The target is a serine esterase from Cyanophyceae, possibly a single domain of the full protein. Its sequence: MYQGLAESRQLLIDWLQSLESTTGVPLSRTILSGFSQGGAMTLDVGLNLPLAGLIVMSGYLHPDVETTTKSSFPPTLIMHGRNDEVVPLQAALKARETVESLGVATEYHEFDMGHEISPQMLEVLRNFVVNAIG

The site lay mostly on the target's loops, and the binder was a nanobody that began as: QVQLVESGGGSVQPGESLRLSCQASGRIDNLDVMAWYRQAPGKQRELVARISIYGFTKYGDSAWGRFTISRDNTRNTVYLQMTSLNVEDTAVYYCNGANLNRWSSRKKDNYWGRGTQVTVSS

In silico complex, binder last:
Amino acid sequence: MYQGLAESRQLLIDWLQSLESTTGVPLSRTILSGFSQGGAMTLDVGLNLPLAGLIVMSGYLHPDVETTTKSSFPPTLIMHGRNDEVVPLQAALKARETVESLGVATEYHEFDMGHEISPQMLEVLRNFVVNAIG
Amino acid sequence: QVQLVESGGGSVQPGESLRLSCQASGRIDNLDVMAWYRQAPGKQRELVARISIYGFTKYGDSAWGRFTISRDNTRNTVYLQMTSLNVEDTAVYYCNGANLNRWSSRKKDNYWGRGTQVTVSS
């Protein structure tokens, strides 16, 4: 639903922008991650915020995502299962193509799995986080 | 605890259209994946169309270009619009629904309807 998406988008933006005051950690040291619909929200919202990195697990890119033309973008990790029945691999490939065309530094990994999180992803995720904020 | 109830089957002539419906009852949440399968006499059950909770679709070879799957998440219902029907489309059509475990790709809960007959004859 477009209306529900707009409300969820704004709620997430508001929450993220409040994090520095509530945690003492700047957004530039904050990584946003999400799985499935959360991965789609990670891209939707995170591309326009000064985050340290984005981690997209089994996600996709909403067709109406808007980005500023001159902002730098957080480095982005995309991880996806080749046999995903809920979000097909082609959605991840399209998301990758789109964000790379915007100039986003993108790391992409496919796994022999479905719509899930597996232990193999943890090593990739850990290395990405260390490089982004370490 | 989830029941899938198909409707909309019947007898039609070649070239006509039918719309199948399948409503999932017995739960509040939408199923991750809903699908239509069919089985003609003497043949194995085959995928006709599948649709995820986010609207991503996949069509079986026999359905591509002629059939359209859609879902209404507010009604927990999946539809199959069938056009340009021919005799080879005669089969029992089964609704399938599943929830997937987010920590494993194996389907956690898998449900089947009882089927609805579609008959195409002149």
């Amino acid at each position: 639903m477009y209306q529900g998406l707009a409300e969820s988008r704004q709620l997430l933006i508001d929450w993220l922008q409040s994090l520095e005051s509530t945690t003492g950690v700047p957004l530039s040291r904050t990584i946003l991650s999400g799985f499935s619909q959360g991965g789609a929200m990670t891209l939707d919202v995170g591309l326009n915020l000064p985050l340290a990195g984005l981690i997209v697990m089994s996600g996709y890119l909403h067709p109406d995502v808007e980005t500023t033309t001159k902002s730098s973008f957080p480095p982005t990790l995309i991880m996806h299962g080749r046999n995903d029945e809920v979000v097909p691999l082609q959605a991840a490939l399209k998301a990758r193509e789109t964000v790379e065309s915007l100039g986003v530094a993108t790391e992409y990994h496919e796994f022999d799995m479905g719509h899930e999180i597996s232990p193999q992803m943890l090593e990739v995720l850990r290395n990405f986080v260390v490089n982004a904020i370490g | 605890q989830v029941q899938l109830v198909e409707s909309g089957g019947g007898s039609v002539q070649p070239g006509e259209s039918l719309r199948l419906s399948c409503q999932a009852s017995g739960r509040i949440d939408n199923l991750d994946v809903m699908a239509w399968y069919r089985q003609a006499p003497g043949k194995q059950r085959e995928l006709v169309a599948r649709i995820s909770i986010y609207g991503f679709t996949k069509y079986g070879d026999s359905a591509w270009g002629r059939f359209t799957i859609s879902r209404d998440n507010t009604r927990n219902t999946v539809y199959l619009q069938m056009t340009s029907l021919n005799v080879e489309d005669t089969a029992v059509y089964y609704c399938n629904g599943a929830n997937l475990n987010r920590w494993s790709s194996r389907k956690k809960d898998n449900y089947w309807g009882r089927g609805t007959q579609v008959t195409v004859s002149s």

Numbering is sequential along each chain, not by an antibody scheme. The binder's CDR2 faced target S36, Q37, Y60 and the stretch from E85 to A91, while CDR3 reached target F35, V86, E116 and I117. All structures and binding effects here were computed, not measured. Each mutant was compared with the baseline, the best design up to that point.

## Mutant 1: position 52

The swap was S to E at position 52, where serine sat against target V86 and hydrogen-bonded to its backbone. Taken on its own, it appeared to strongly disfavor predicted binding and was dropped. No reliable pose emerged. Glutamate was probably too long for this spot, and target E85 may have repelled its charge.

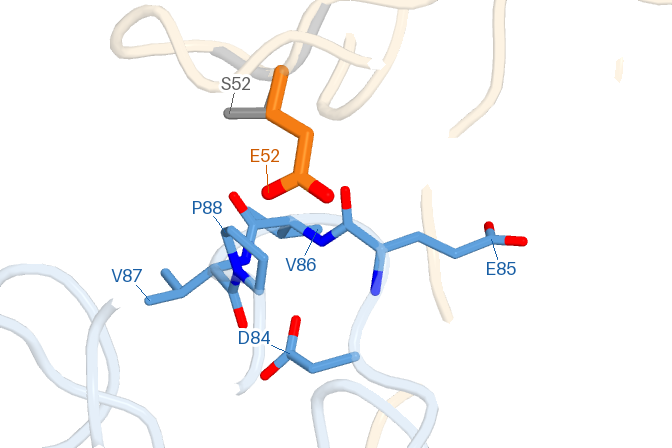
S to E at position 52, laid onto the baseline pose near target E85 and V86, with the old side chain gray, the new one orange and target residues blue. In every panel, a dashed line is a polar contact in that particular model; some don't hold up in repeat predictions, and the text doesn't count them.

## Mutant 2: position 102

R to Q at position 102 replaced a residue that touched target F35 and shared a backbone hydrogen bond with target I117. The mutant roughly kept its predicted affinity, and the baseline stood. Both contacts survived, suggesting that neither needed arginine's charge.

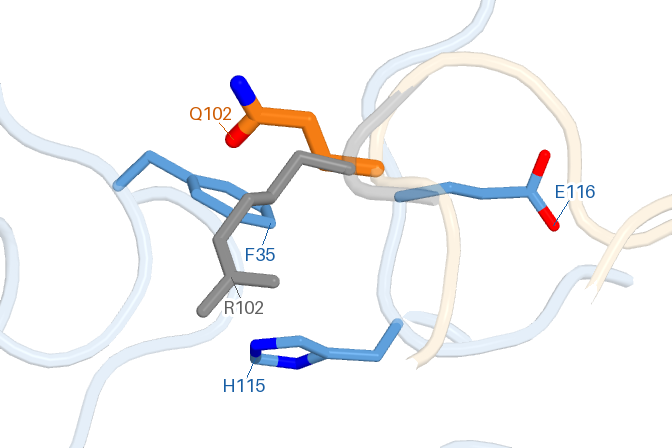
R to Q at position 102, with target F35, H115 and E116.

## Mutant 3: positions 102 and 103

R to P at position 102 came with W to F at position 103, where tryptophan rested on target I117. Against the baseline, the computed outcome was flat, and neither swap was kept. Proline touched target F35 and E116 but lost the backbone bond, while phenylalanine met target F35 and I117. Binder V33 reached target V86 and binder R50 formed a salt bridge with target E85, so gains may have offset the loss.

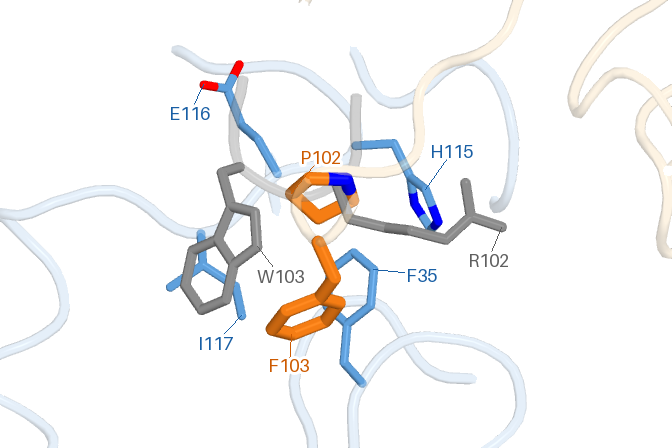
R to P at position 102 and W to F at position 103, with target F35, E116 and I117.

## Mutant 4: positions 50 and 52

R to Y at position 50 and S to L at position 52 replaced the residues meeting target E85 and V86, respectively. The pair was likely a major setback and was discarded. The binder could not be placed with confidence. Crowding at position 52 would fit the glutamate result, though the tyrosine may also have contributed.

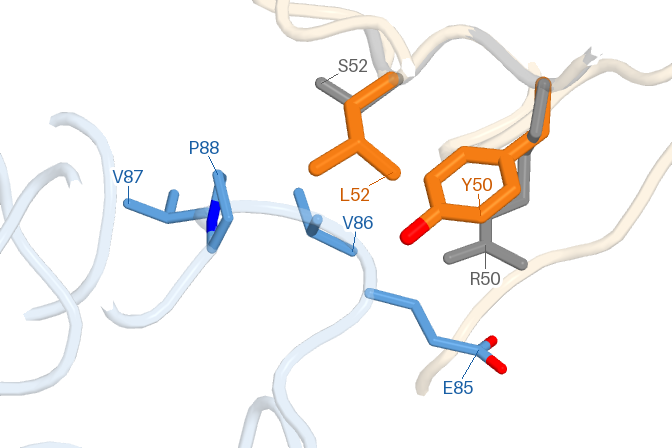
R to Y at position 50 and S to L at position 52, laid onto the baseline pose near target E85 and V86.

## Mutant 5: positions 54 and 56

Y to H at position 54 accompanied F to M at position 56. Tyrosine had hydrogen-bonded to target S36 and touched target Q37, Y60, V86 and V87; phenylalanine had covered target Y60, V87, P88 and A91. The swaps were predicted to make a far looser binder and were dropped. No dependable pose was found. This largely nonpolar patch may prefer two hydrophobic rings, although neither swap was tested alone.

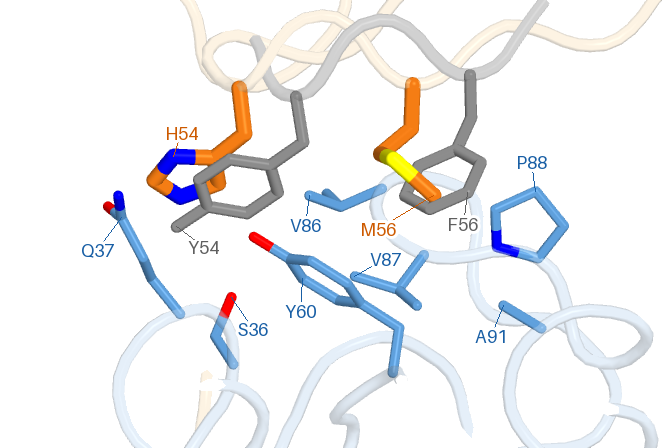
Y to H at position 54 and F to M at position 56, with target S36, Y60, V87 and P88.

## Mutant 6: positions 53 and 102

I to L at position 53, where isoleucine grazed target V86, joined R to Q at position 102. Together they appeared to disfavor predicted binding, leaving the baseline unchanged. Leucine made no lasting target contact, while glutamine kept arginine's contacts. Since glutamine alone had been neutral, leucine was the likelier cause, perhaps because its shape fitted poorly within CDR2.

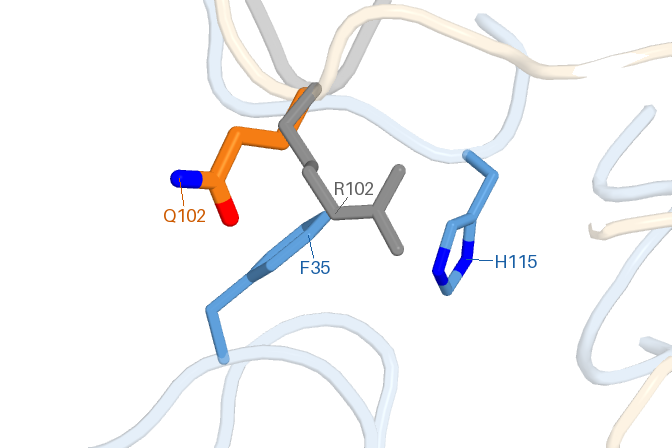
R to Q at position 102, with target F35 and H115.

## Mutant 7: position 101

N to H at position 101 changed a CDR3 residue that only brushed target H115 and E116. The mutant held about the same modelled affinity and was not adopted. Histidine just grazed target H115, consistent with a peripheral role.

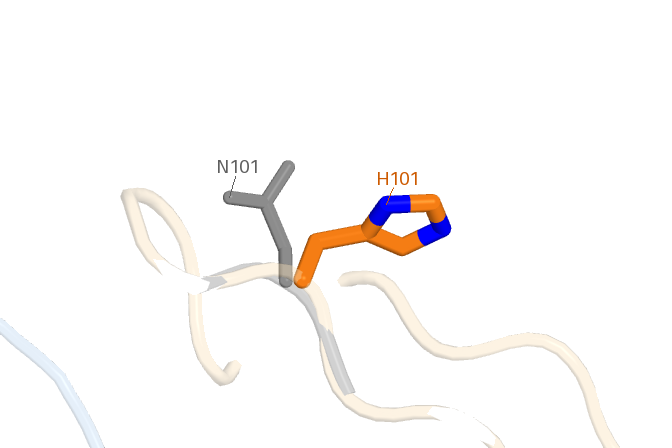
N to H at position 101, with no target residue close enough to draw.

## Mutant 8: positions 54 and 104

Y to F at position 54 was paired with S to N at position 104. Tyrosine had bonded to target S36, and serine had skimmed target E116. The computed outcome was positive for binding, and this mutant became the baseline. Phenylalanine kept the ring's packing without the hydrogen bond, asparagine remained marginal, and binder S105 gained a hydrogen bond to the backbone of target G114. The tyrosine hydroxyl seemed dispensable, but neither swap could be credited alone.

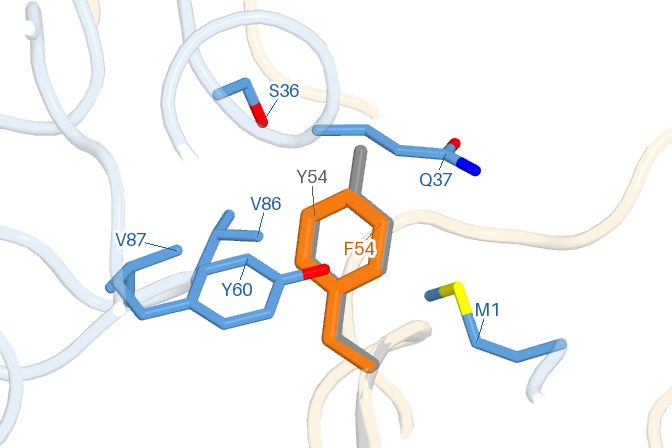
Y to F at position 54, with target S36, Q37, Y60, V86 and V87.

## Mutant 9: positions 50 and 105

R to K at position 50 came with S to E at position 105. In this baseline, arginine only grazed target E85, while serine hydrogen-bonded to target G114 and E116. The pair was likely a setback and was not kept. Lysine formed a salt bridge with target E85, which binder L100 also reached, but glutamate held no steady contact and binder R102 lost target F35 and I117. Repulsion from target E116 may have displaced this part of CDR3.

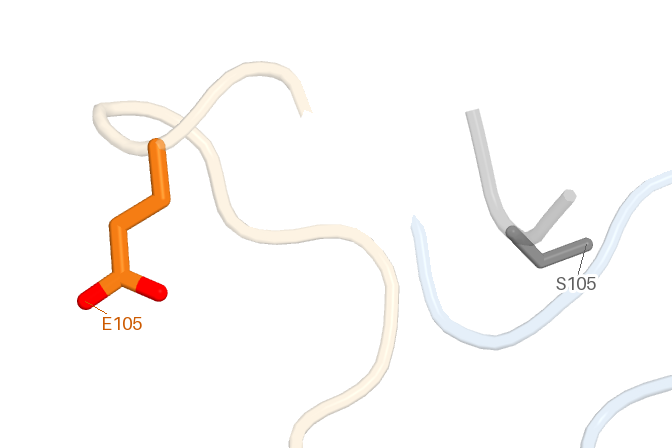
S to E at position 105, with the old binder laid onto the new pose and no target residue close enough to draw.

## Mutant 10: positions 56 and 100

F to L at position 56 and L to V at position 100 changed the residues lying on the target's Y60 patch and V86, respectively. They were expected to make a much looser binder, so the baseline stayed. Leucine kept target Y60, V87 and P88 but missed A91, while valine still touched target V86. Binder V33 gained target V86, and binder K108 formed a salt bridge with target E85. Smaller side chains probably filled the interface less well, though their effects could not be separated.

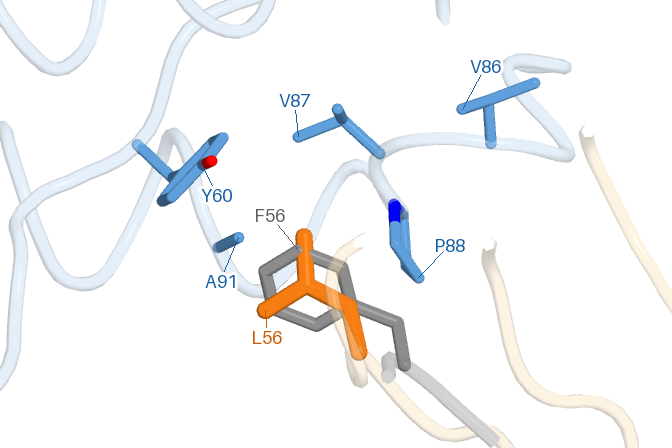
F to L at position 56, with target Y60, V87, P88 and A91.

## Mutant 11: position 33

V to L at position 33 altered a CDR1 residue resting against target E85. Taken on its own, the swap appeared to favor predicted binding, and it entered the baseline. Leucine touched both target E85 and V86, its extra reach probably burying more nonpolar surface.

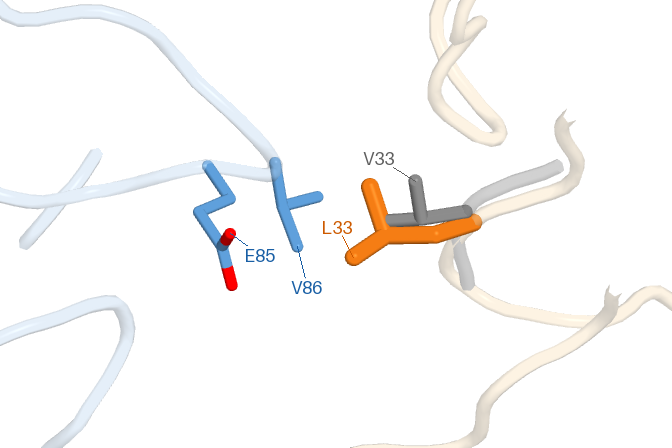
V to L at position 33, with target E85 and V86.

## Mutant 12: positions 54 and 102

F to Y at position 54, on the target's Y60 patch, accompanied R to P at position 102, against target F35 and I117. The mutant roughly kept its predicted affinity and was not carried forward. Tyrosine regained the bond to target S36, and proline retained target F35 and the backbone bond to I117. Binder S105, however, lost its packing on target G114 and its bonds to E116, possibly cancelling any gain.

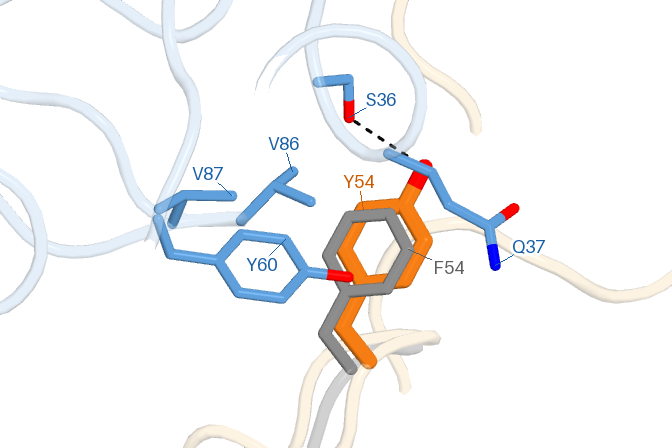
F to Y at position 54, with target S36, Q37, Y60, V86 and V87.

## Mutant 13: positions 32 and 56

D to W at position 32, which had brushed target V86, joined F to W at position 56, on the target's Y60 patch. The computed outcome was negative for binding, and both were dropped. Binder W32 met target V86 and H115, and W56 kept all of phenylalanine's partners. These contacts did not explain the decline.

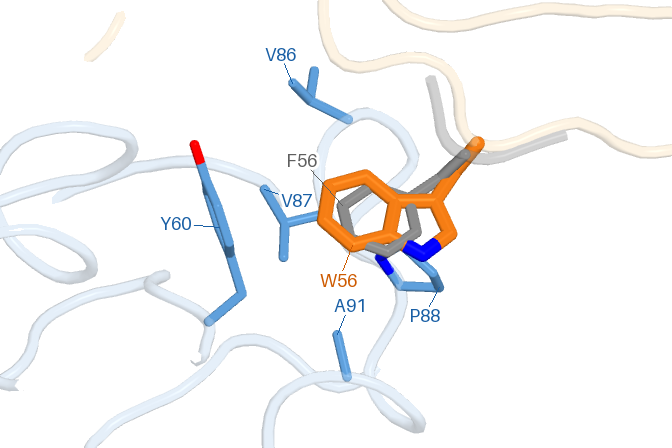
F to W at position 56, with target Y60, V87, P88 and A91.

## Mutant 14: positions 100 and 102

L to I at position 100 came with R to T at position 102. Leucine had leaned on target V86, and arginine on target F35 and I117. The pair was likely an improvement and became the baseline. Isoleucine only skimmed target E85, V86 and H115, while threonine preserved arginine's contacts, including the backbone bond. The contacts left the gain unexplained, though β-branched side chains may have steadied CDR3.

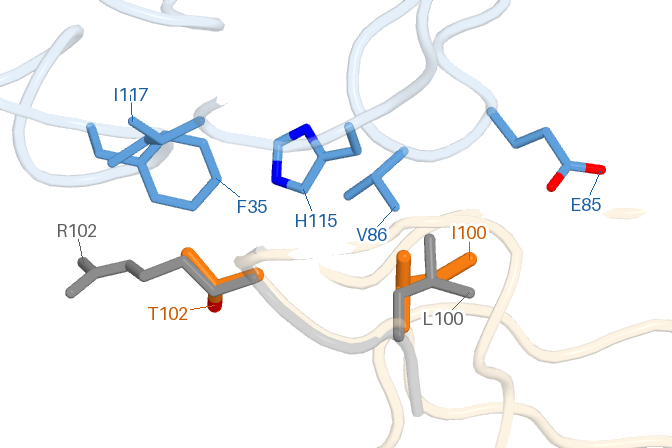
L to I at position 100 and R to T at position 102, with target F35, V86 and I117.

## Mutant 15: position 53

I to A at position 53 shortened a side chain that grazed target V86. It was predicted to make the binder neither tighter nor looser, and isoleucine stayed. Alanine had no lasting target contact, suggesting that leucine's earlier trouble came from its shape rather than from losing that touch.

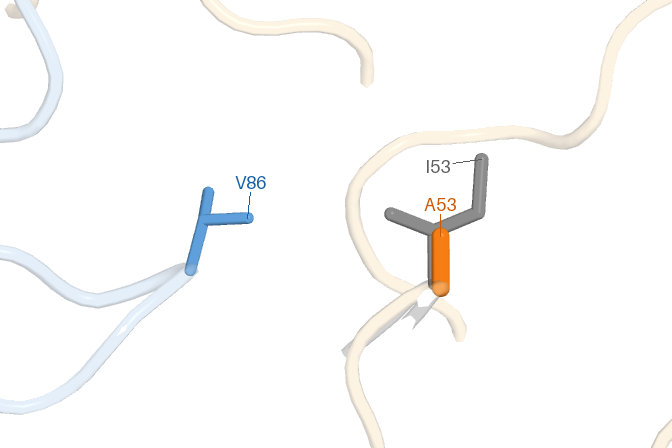
I to A at position 53, with target V86.

## The resulting design

The best design was mutant 14: QVQLVESGGGSVQPGESLRLSCQASGRIDNLDLMAWYRQAPGKQRELVARISIFGFTKYGDSAWGRFTISRDNTRNTVYLQMTSLNVEDTAVYYCNGANINTWNSRKKDNYWGRGTQVTVSS

It carried the new residues L33, F54, I100, T102 and N104, and was predicted to be far better than the start, with a confidently modelled interface.

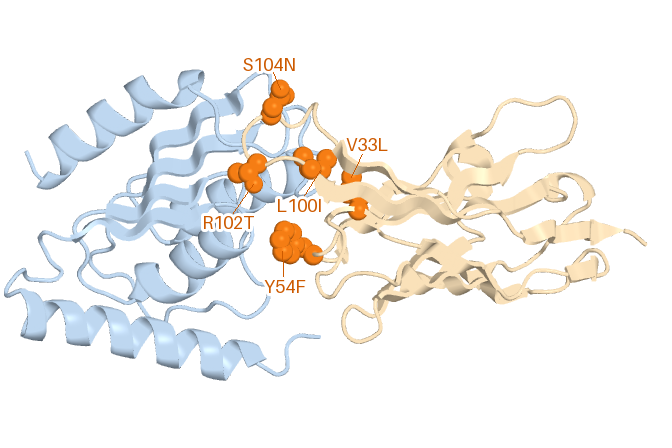
The final complex, with the target pale blue, the binder pale orange and side chains that differ from the start as orange spheres.

The predictions favored a binder that surrounded target V86, with leucine at position 33 and a small, backbone-bonding serine at 52. They favored phenylalanine at 54 and 56 over the target's Y60 patch, with tyrosine also workable at 54. Binder R50 and K108 supplied positive charges beside target E85.

In CDR3, position 102 accepted varied side chains against target F35, usually with a backbone bond to target I117, and the best design paired threonine there with isoleucine at 100. An aromatic residue at 103 covered target I117, while serine at 105 bonded to target G114 and E116.

The predictions argued against glutamate at binder position 52. Less certainly, because the swaps came in pairs, they also disfavored leucine at 52 or 53, histidine at 54, replacing phenylalanine at 56, and a negative charge at 105.